# An antibody Fv against an Acidobacteriota glutaredoxin family protein

The target, a glutaredoxin family protein or one domain of it: MTLPEVVIYSKPECCLCDQAEEQLKRLQARHKFVLRKINILEDLAAYRALKDEIPVIFVNGRKAFKYRLDEKQFVRLLEAD

The starting antibody: VH: QVQLVQSGAEVKKPGSSVKVSCKASGGTRGLYLFSWVRQAPGQGLEWMGWIVLHNGKTNYAQKFQGRVIITADESSNTAYMELNSLKSEDTAVYYCAKHKIVEPDPIILLIFTDDIIWGQGTMVTVSS VL: DIVLTQTPLSLPVSLGDQASISCRSSQSLDDDDELTELHWYLQKPGQSPKLLIYKVSKRASGVPDRFSGSGSGTDFTLKISRVEAEDLGVYFCSQQDSSNRETFGAGTKLELK

Binder residues are marked HC (heavy chain) or LC (light chain), numbered sequentially along each chain; unmarked residues are the target's. CDR-H3 lies across the target's strands at E5, Y9, R36 and F58. CDR-H1 meets the N-terminus and the G61 loop, while the light chain faces D43 and R48.

All structures and shifts in binding here come from computation, not measurement. Each variant is compared with the parent sequence, the best design up to that point.

## The heavy-chain loops

HC R29 hydrogen-bonds to T2 and rests on P4, while HC G30 grazes N60. How does HC R29F + HC G30Y compare with the parent sequence in predicted affinity?

It falls far short, with no reliable docking. Lost arginine bonding or crowding by the rings could be responsible.

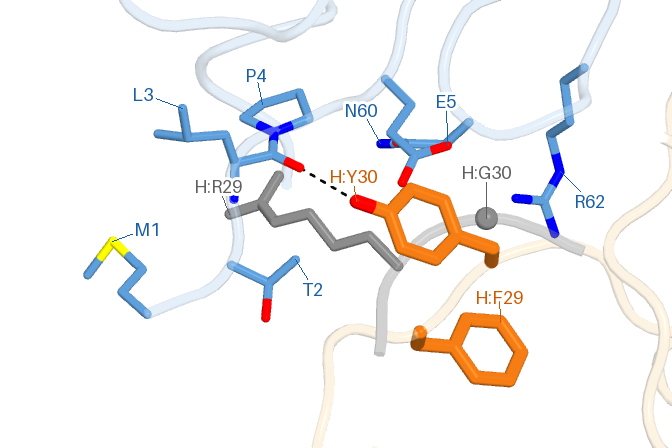
HC R29F + HC G30Y near T2, P4 and N60, with old side chains gray, new ones orange and target residues blue. The close-ups each come from a single predicted structure, whose polar contacts are dashed; the discussion ignores those that don't recur across predictions.

HC L110 has no steady hold on the target. Would HC L110P be predicted to mature affinity?

No, computed affinity erodes sharply, and the placement becomes uncertain. Contacts do not explain this; proline may distort CDR-H3.

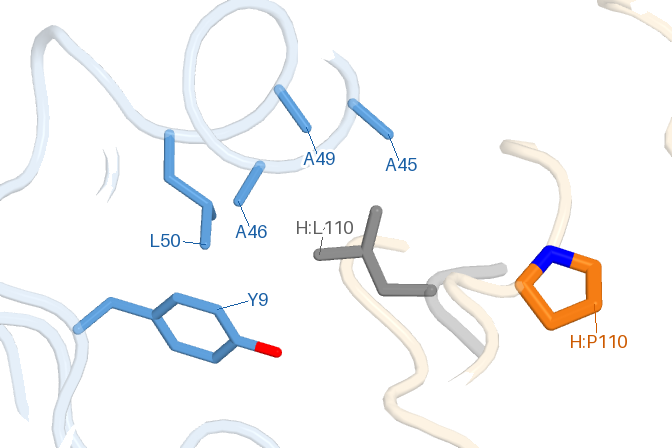
HC L110P overlaid on the parent's pose, near Y9, A49 and L50.

HC P104 sits against L50 and F58, and HC D114 forms a salt bridge with R36. True or false: HC P104Y + HC D114I would cost predicted binding.

True, and heavily. No trustworthy complex emerges. Tyrosine may be too bulky, and isoleucine cannot pair with arginine, but their effects are not separated.

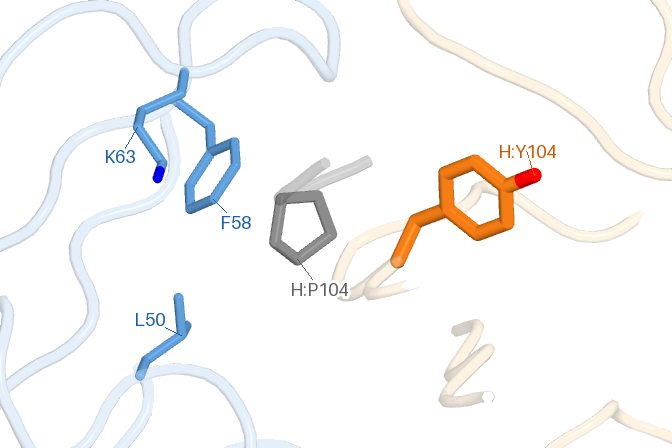
HC P104Y overlaid on the parent's pose, near L50, F58 and K63.

HC L31 leans on G61 and R62. How does modelled affinity respond to HC L31Q + HC P104E, which also replaces the proline touching L50 and F58?

It drops far below the parent's, without a dependable pose. Both changes put polar groups where nonpolar ones packed, so either could be costly.

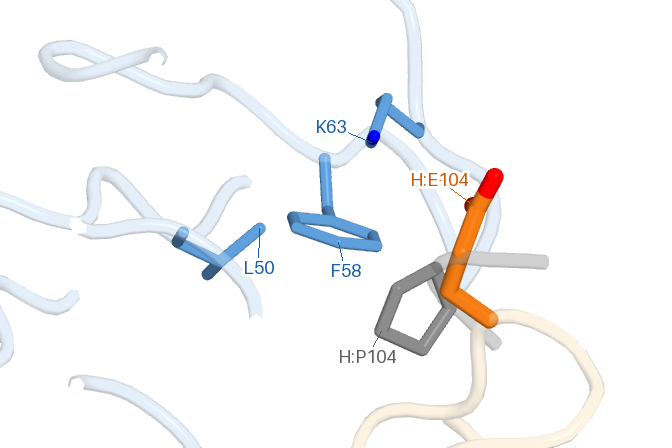
HC P104E beside L50, F58 and K63.

HC V102 nestles against Y9, F58 and G61. Is HC V102E expected to mature affinity?

No, predicted affinity declines, and the docking is unresolved. This largely aromatic patch probably offers a carboxylate little compensation for shedding water.

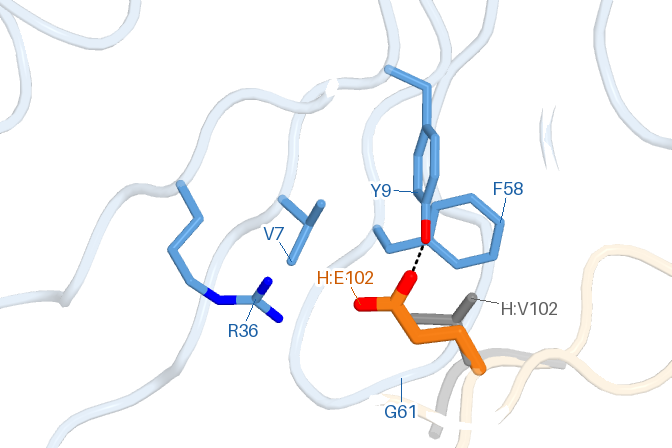
HC V102E among Y9, F58 and G61.

True or false: HC L31Y, replacing only the leucine against G61 and R62, would weaken modelled binding.

True, by a wide margin. The model cannot place the antibody with confidence, perhaps because the ring outgrows the space beside this loop.

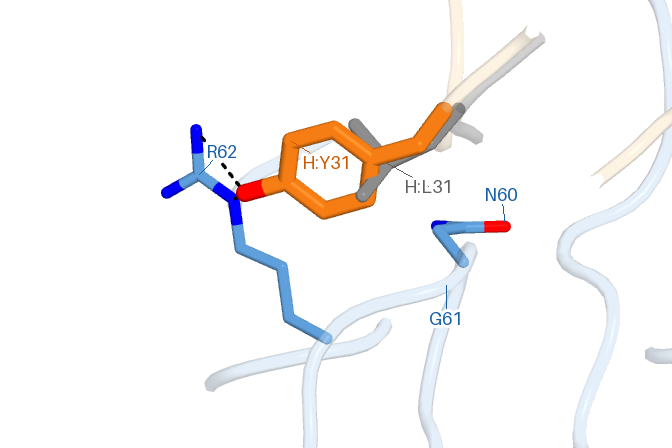
HC L31Y beside N60, G61 and R62.

## The margins of CDR-H1 and CDR-H3

HC T28 only brushes T2, and HC T113 makes no lasting target contact. How does HC T28I + HC T113Q compare in predicted affinity?

It outperforms the parent sequence, and both changes carry forward. Neither residue gains a contact. Elsewhere, HC I108 settles on A49 and LC K55 stops packing against D43, so any benefit seems indirect.

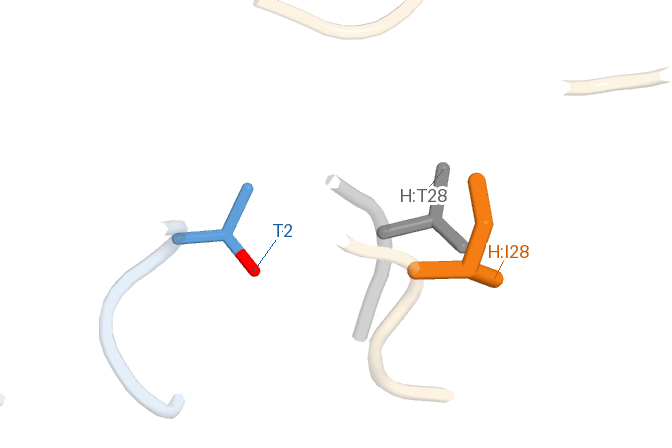
HC T28I next to T2.

HC G30 skims N60, while HC I111 has no stable target partner. Would HC G30S + HC I111L count as affinity-maturing in the model?

Yes, predicted affinity rises, and both join the parent sequence. HC S30 hydrogen-bonds to E5, while HC L111 still lacks a partner. HC R29 also reaches the L78 backbone, and HC L110 meets A49. The serine's small hydroxyl plausibly helps, though it is never tried alone.

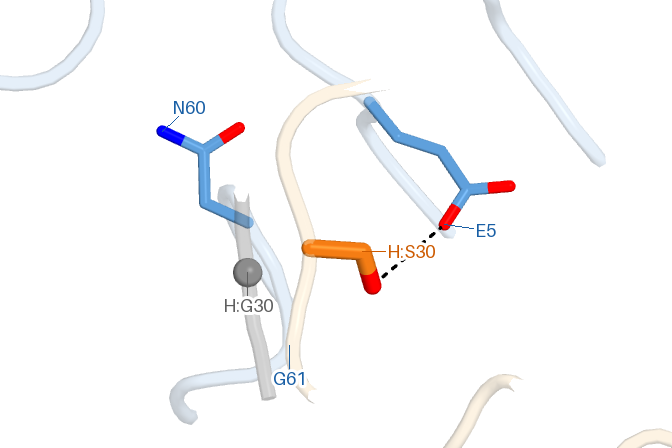
HC G30S near E5, N60 and G61.

## Around the target's G61 loop and helical face

HC V102 touches Y9, F58 and G61, and LC L35 now lies on L44 and A45. True or false: HC V102F + LC L35V would cost computed binding.

True, the predicted loss is large, and no convincing pose remains. Phenylalanine may overfill the valine's site, although the shorter LC side chain could contribute.

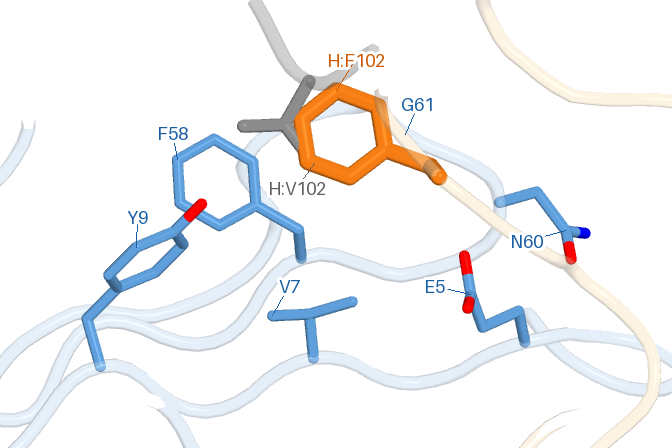
HC V102F overlaid on the parent's pose, near Y9, F58 and G61.

HC V102L + HC I108W replaces that same valine and the isoleucine resting on A49. How does its predicted affinity compare?

It trails the parent badly, with the binding geometry undetermined. Both replacements remain hydrophobic but are larger, which suggests crowding at one site or both.

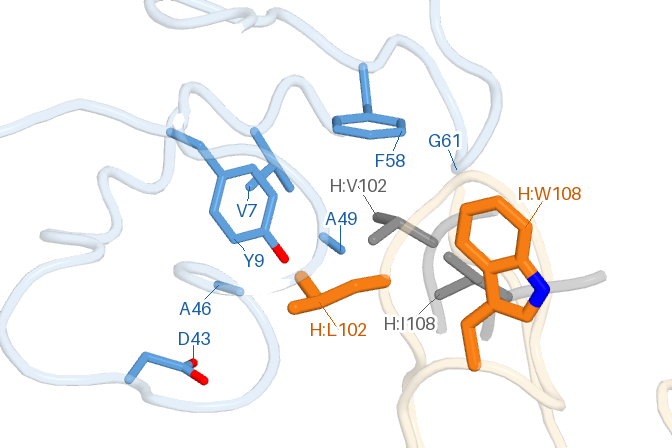
HC V102L + HC I108W overlaid on the parent's pose, near Y9, A49 and F58.

Would HC S31 suit G61 and R62 as well as the leucine that packs there, making HC L31S a predicted affinity-maturing change?

No, modelled affinity erodes. Serine keeps the G61 contact and adds hydrogen bonds to the N60 backbone, but leaves R62. New packing also appears: HC H54 on R62, HC V102 on V7 and HC P104 on A49. These gains apparently cannot replace leucine's nonpolar fit.

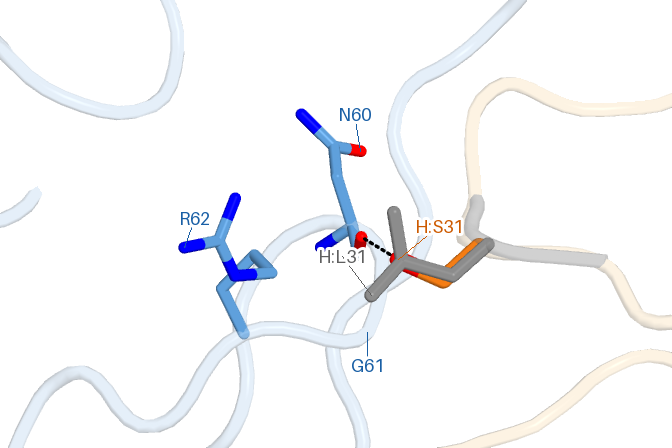
HC L31S beside N60, G61 and R62.

HC L31 covers G61 and R62, and LC L35 covers L44 and A45. True or false: HC L31T + LC L35M would reduce predicted binding.

True, computed binding is weaker. Methionine keeps the leucine's partners, whereas threonine, like serine, bonds to the N60 backbone and loses R62. That resemblance makes the HC change the likelier cause.

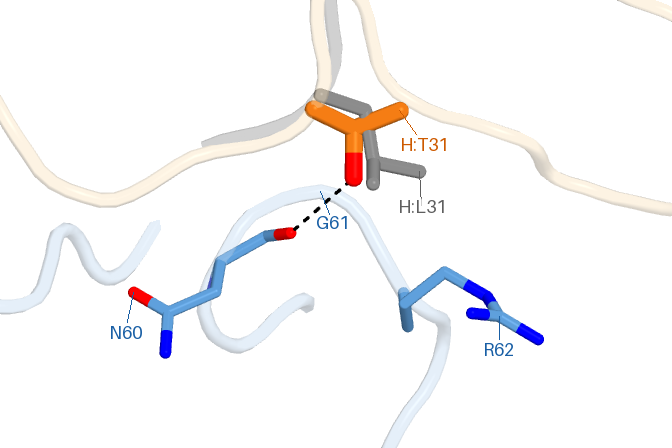
HC L31T beside N60, G61 and R62.

HC R29 now bonds to the backbones of L3, E5, L78 and A80, touches P4 and N60, and pairs with D81. HC V102 still meets Y9, F58 and G61. How does HC R29Y + HC V102S fare in predicted affinity?

It falls well behind, and its docking is unreliable. Tyrosine cannot form the salt bridge, and serine offers less nonpolar surface; either might explain the drop.

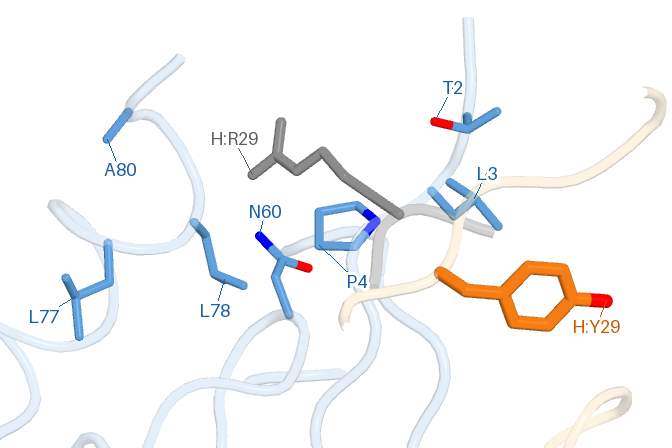
HC R29Y overlaid on the parent's pose, near P4, N60 and L78.

HC E103 bonds to G61 backbone to backbone, and LC L35 contacts L44 and A45. Would HC E103Q + LC L35I mature computed affinity?

No, predicted affinity stays about flat, so the parent stands. Glutamine preserves the backbone bond, which needs no side-chain charge. Isoleucine keeps both partners and adds R48, while HC R29 loses its bond to L78.

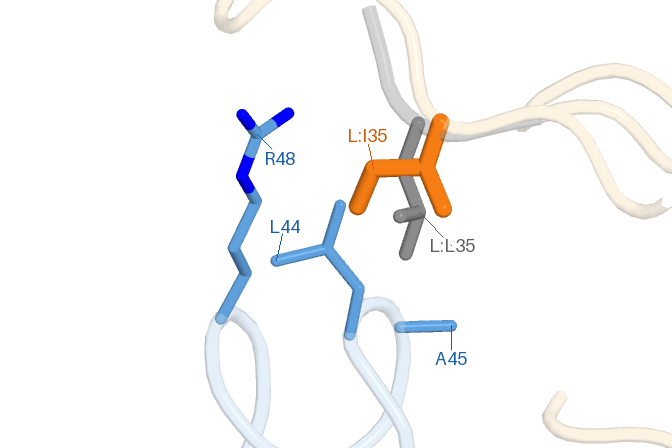
LC L35I against L44, A45 and R48.

## Along CDR-H3

HC L110 now packs among Y9, A45, A46, A49 and L50, and HC F112 against V7, R36 and I38. True or false: HC L110N + HC F112Y would cost modelled binding.

True, a great deal, and no credible arrangement is found. Both changes bring polar groups to largely nonpolar surfaces, where they may lack partners.

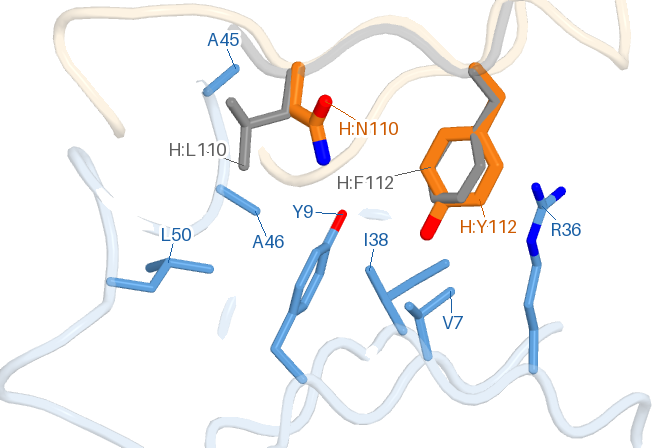
HC L110N + HC F112Y overlaid on the parent's pose, near V7, Y9, I38 and L50.

How does HC F112Y alone, at the contact with V7, R36 and I38, compare in predicted affinity?

It also falls far short, without a settled pose. The added hydroxyl may clash or be buried unpaired. Because this change suffices for a large loss, the previous variant says little about HC L110N.

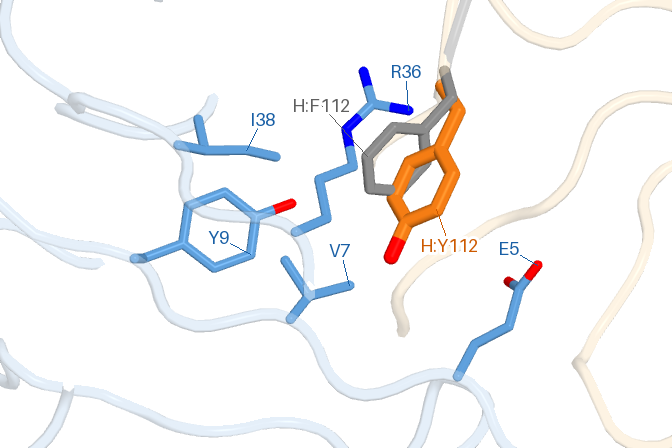
HC F112Y near V7, R36 and I38.

HC L53 has no regular target contact. HC K100 packs and forms a salt bridge with E5, but lies near the like-charged R36. Would HC L53V + HC K100Y be predicted to mature affinity?

No, computed affinity holds roughly level, and neither change is kept. Neither new residue engages the target steadily, HC D115 sits near the like-charged E5, and HC L110 leaves A49. Relief of the R36 repulsion may offset the lost bridge.

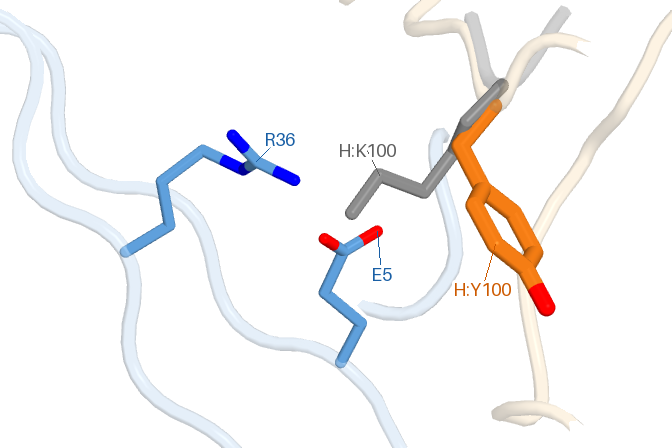
HC K100Y near E5 and R36.

HC P104 packs against L50 and F58, and its backbone now bonds to K63. True or false: HC P104A would cost predicted binding.

False; it gains modelled binding and becomes the parent sequence. Alanine keeps the K63 bond but gives up the packing. LC D31 gains a backbone bond to R48, and HC I108 leaves A49. A small residue without proline's constraint may let the loop settle better.

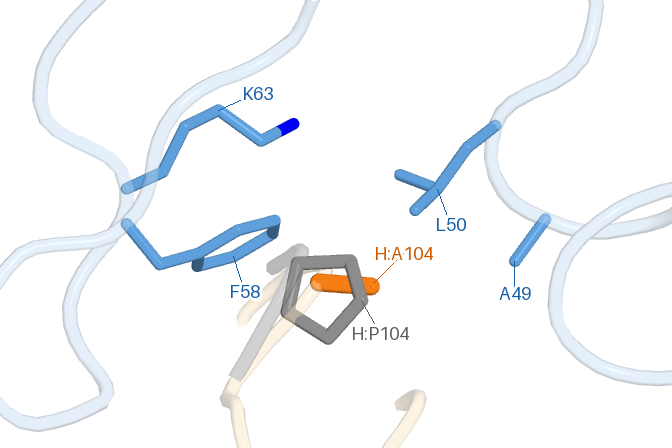
HC P104A near L50, F58 and K63.

## What the target wants from a binder

The best design carries HC T28I + HC G30S + HC P104A + HC I111L + HC T113Q: VH: QVQLVQSGAEVKKPGSSVKVSCKASGGIRSLYLFSWVRQAPGQGLEWMGWIVLHNGKTNYAQKFQGRVIITADESSNTAYMELNSLKSEDTAVYYCAKHKIVEADPIILLLFQDDIIWGQGTMVTVSS VL: DIVLTQTPLSLPVSLGDQASISCRSSQSLDDDDELTELHWYLQKPGQSPKLLIYKVSKRASGVPDRFSGSGSGTDFTLKISRVEAEDLGVYFCSQQDSSNRETFGAGTKLELK

Its interface is confidently modelled, and its predicted binding far exceeds that of the start. Here HC S30 rests on N60, without the earlier bond to E5.

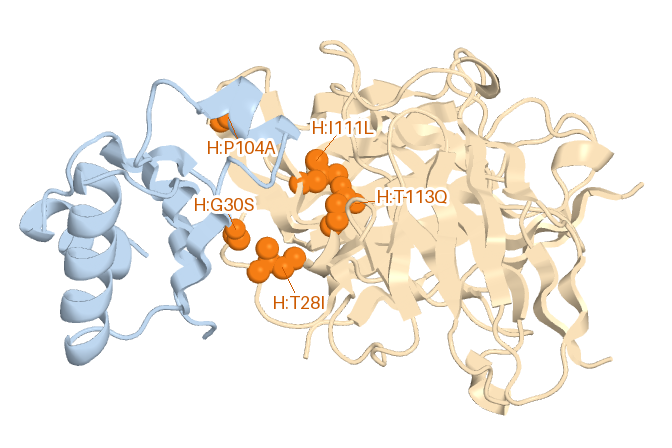
The final complex, with the target pale blue, the binder pale orange and changed side chains as orange spheres.

The predictions favor closely fitted nonpolar side chains: HC L31 on G61 and R62, HC V102 on Y9 and F58, and HC F112 on V7 and I38. HC L110 covers the helix around A49, though the evidence for leucine specifically is thinner. Small residues suit HC 30 and HC 104.

Polar contacts surround this core. HC R29 pairs with D81, HC D114 and HC D115 with R36, LC D32 with R48, and LC K55 with D43, though none is tested in isolation. The backbones of HC 103 and HC 104 bond to G61 and K63. The charges at HC 100 and HC 103 appear negotiable, and LC 35 seems to accept isoleucine.

The predictions argue against tyrosine or small polar residues at HC 31, glutamate at HC 102, proline at HC 110 and tyrosine at HC 112. Enlarging HC 102 or putting an aromatic at HC 29 also looks risky, though that evidence comes only from paired changes.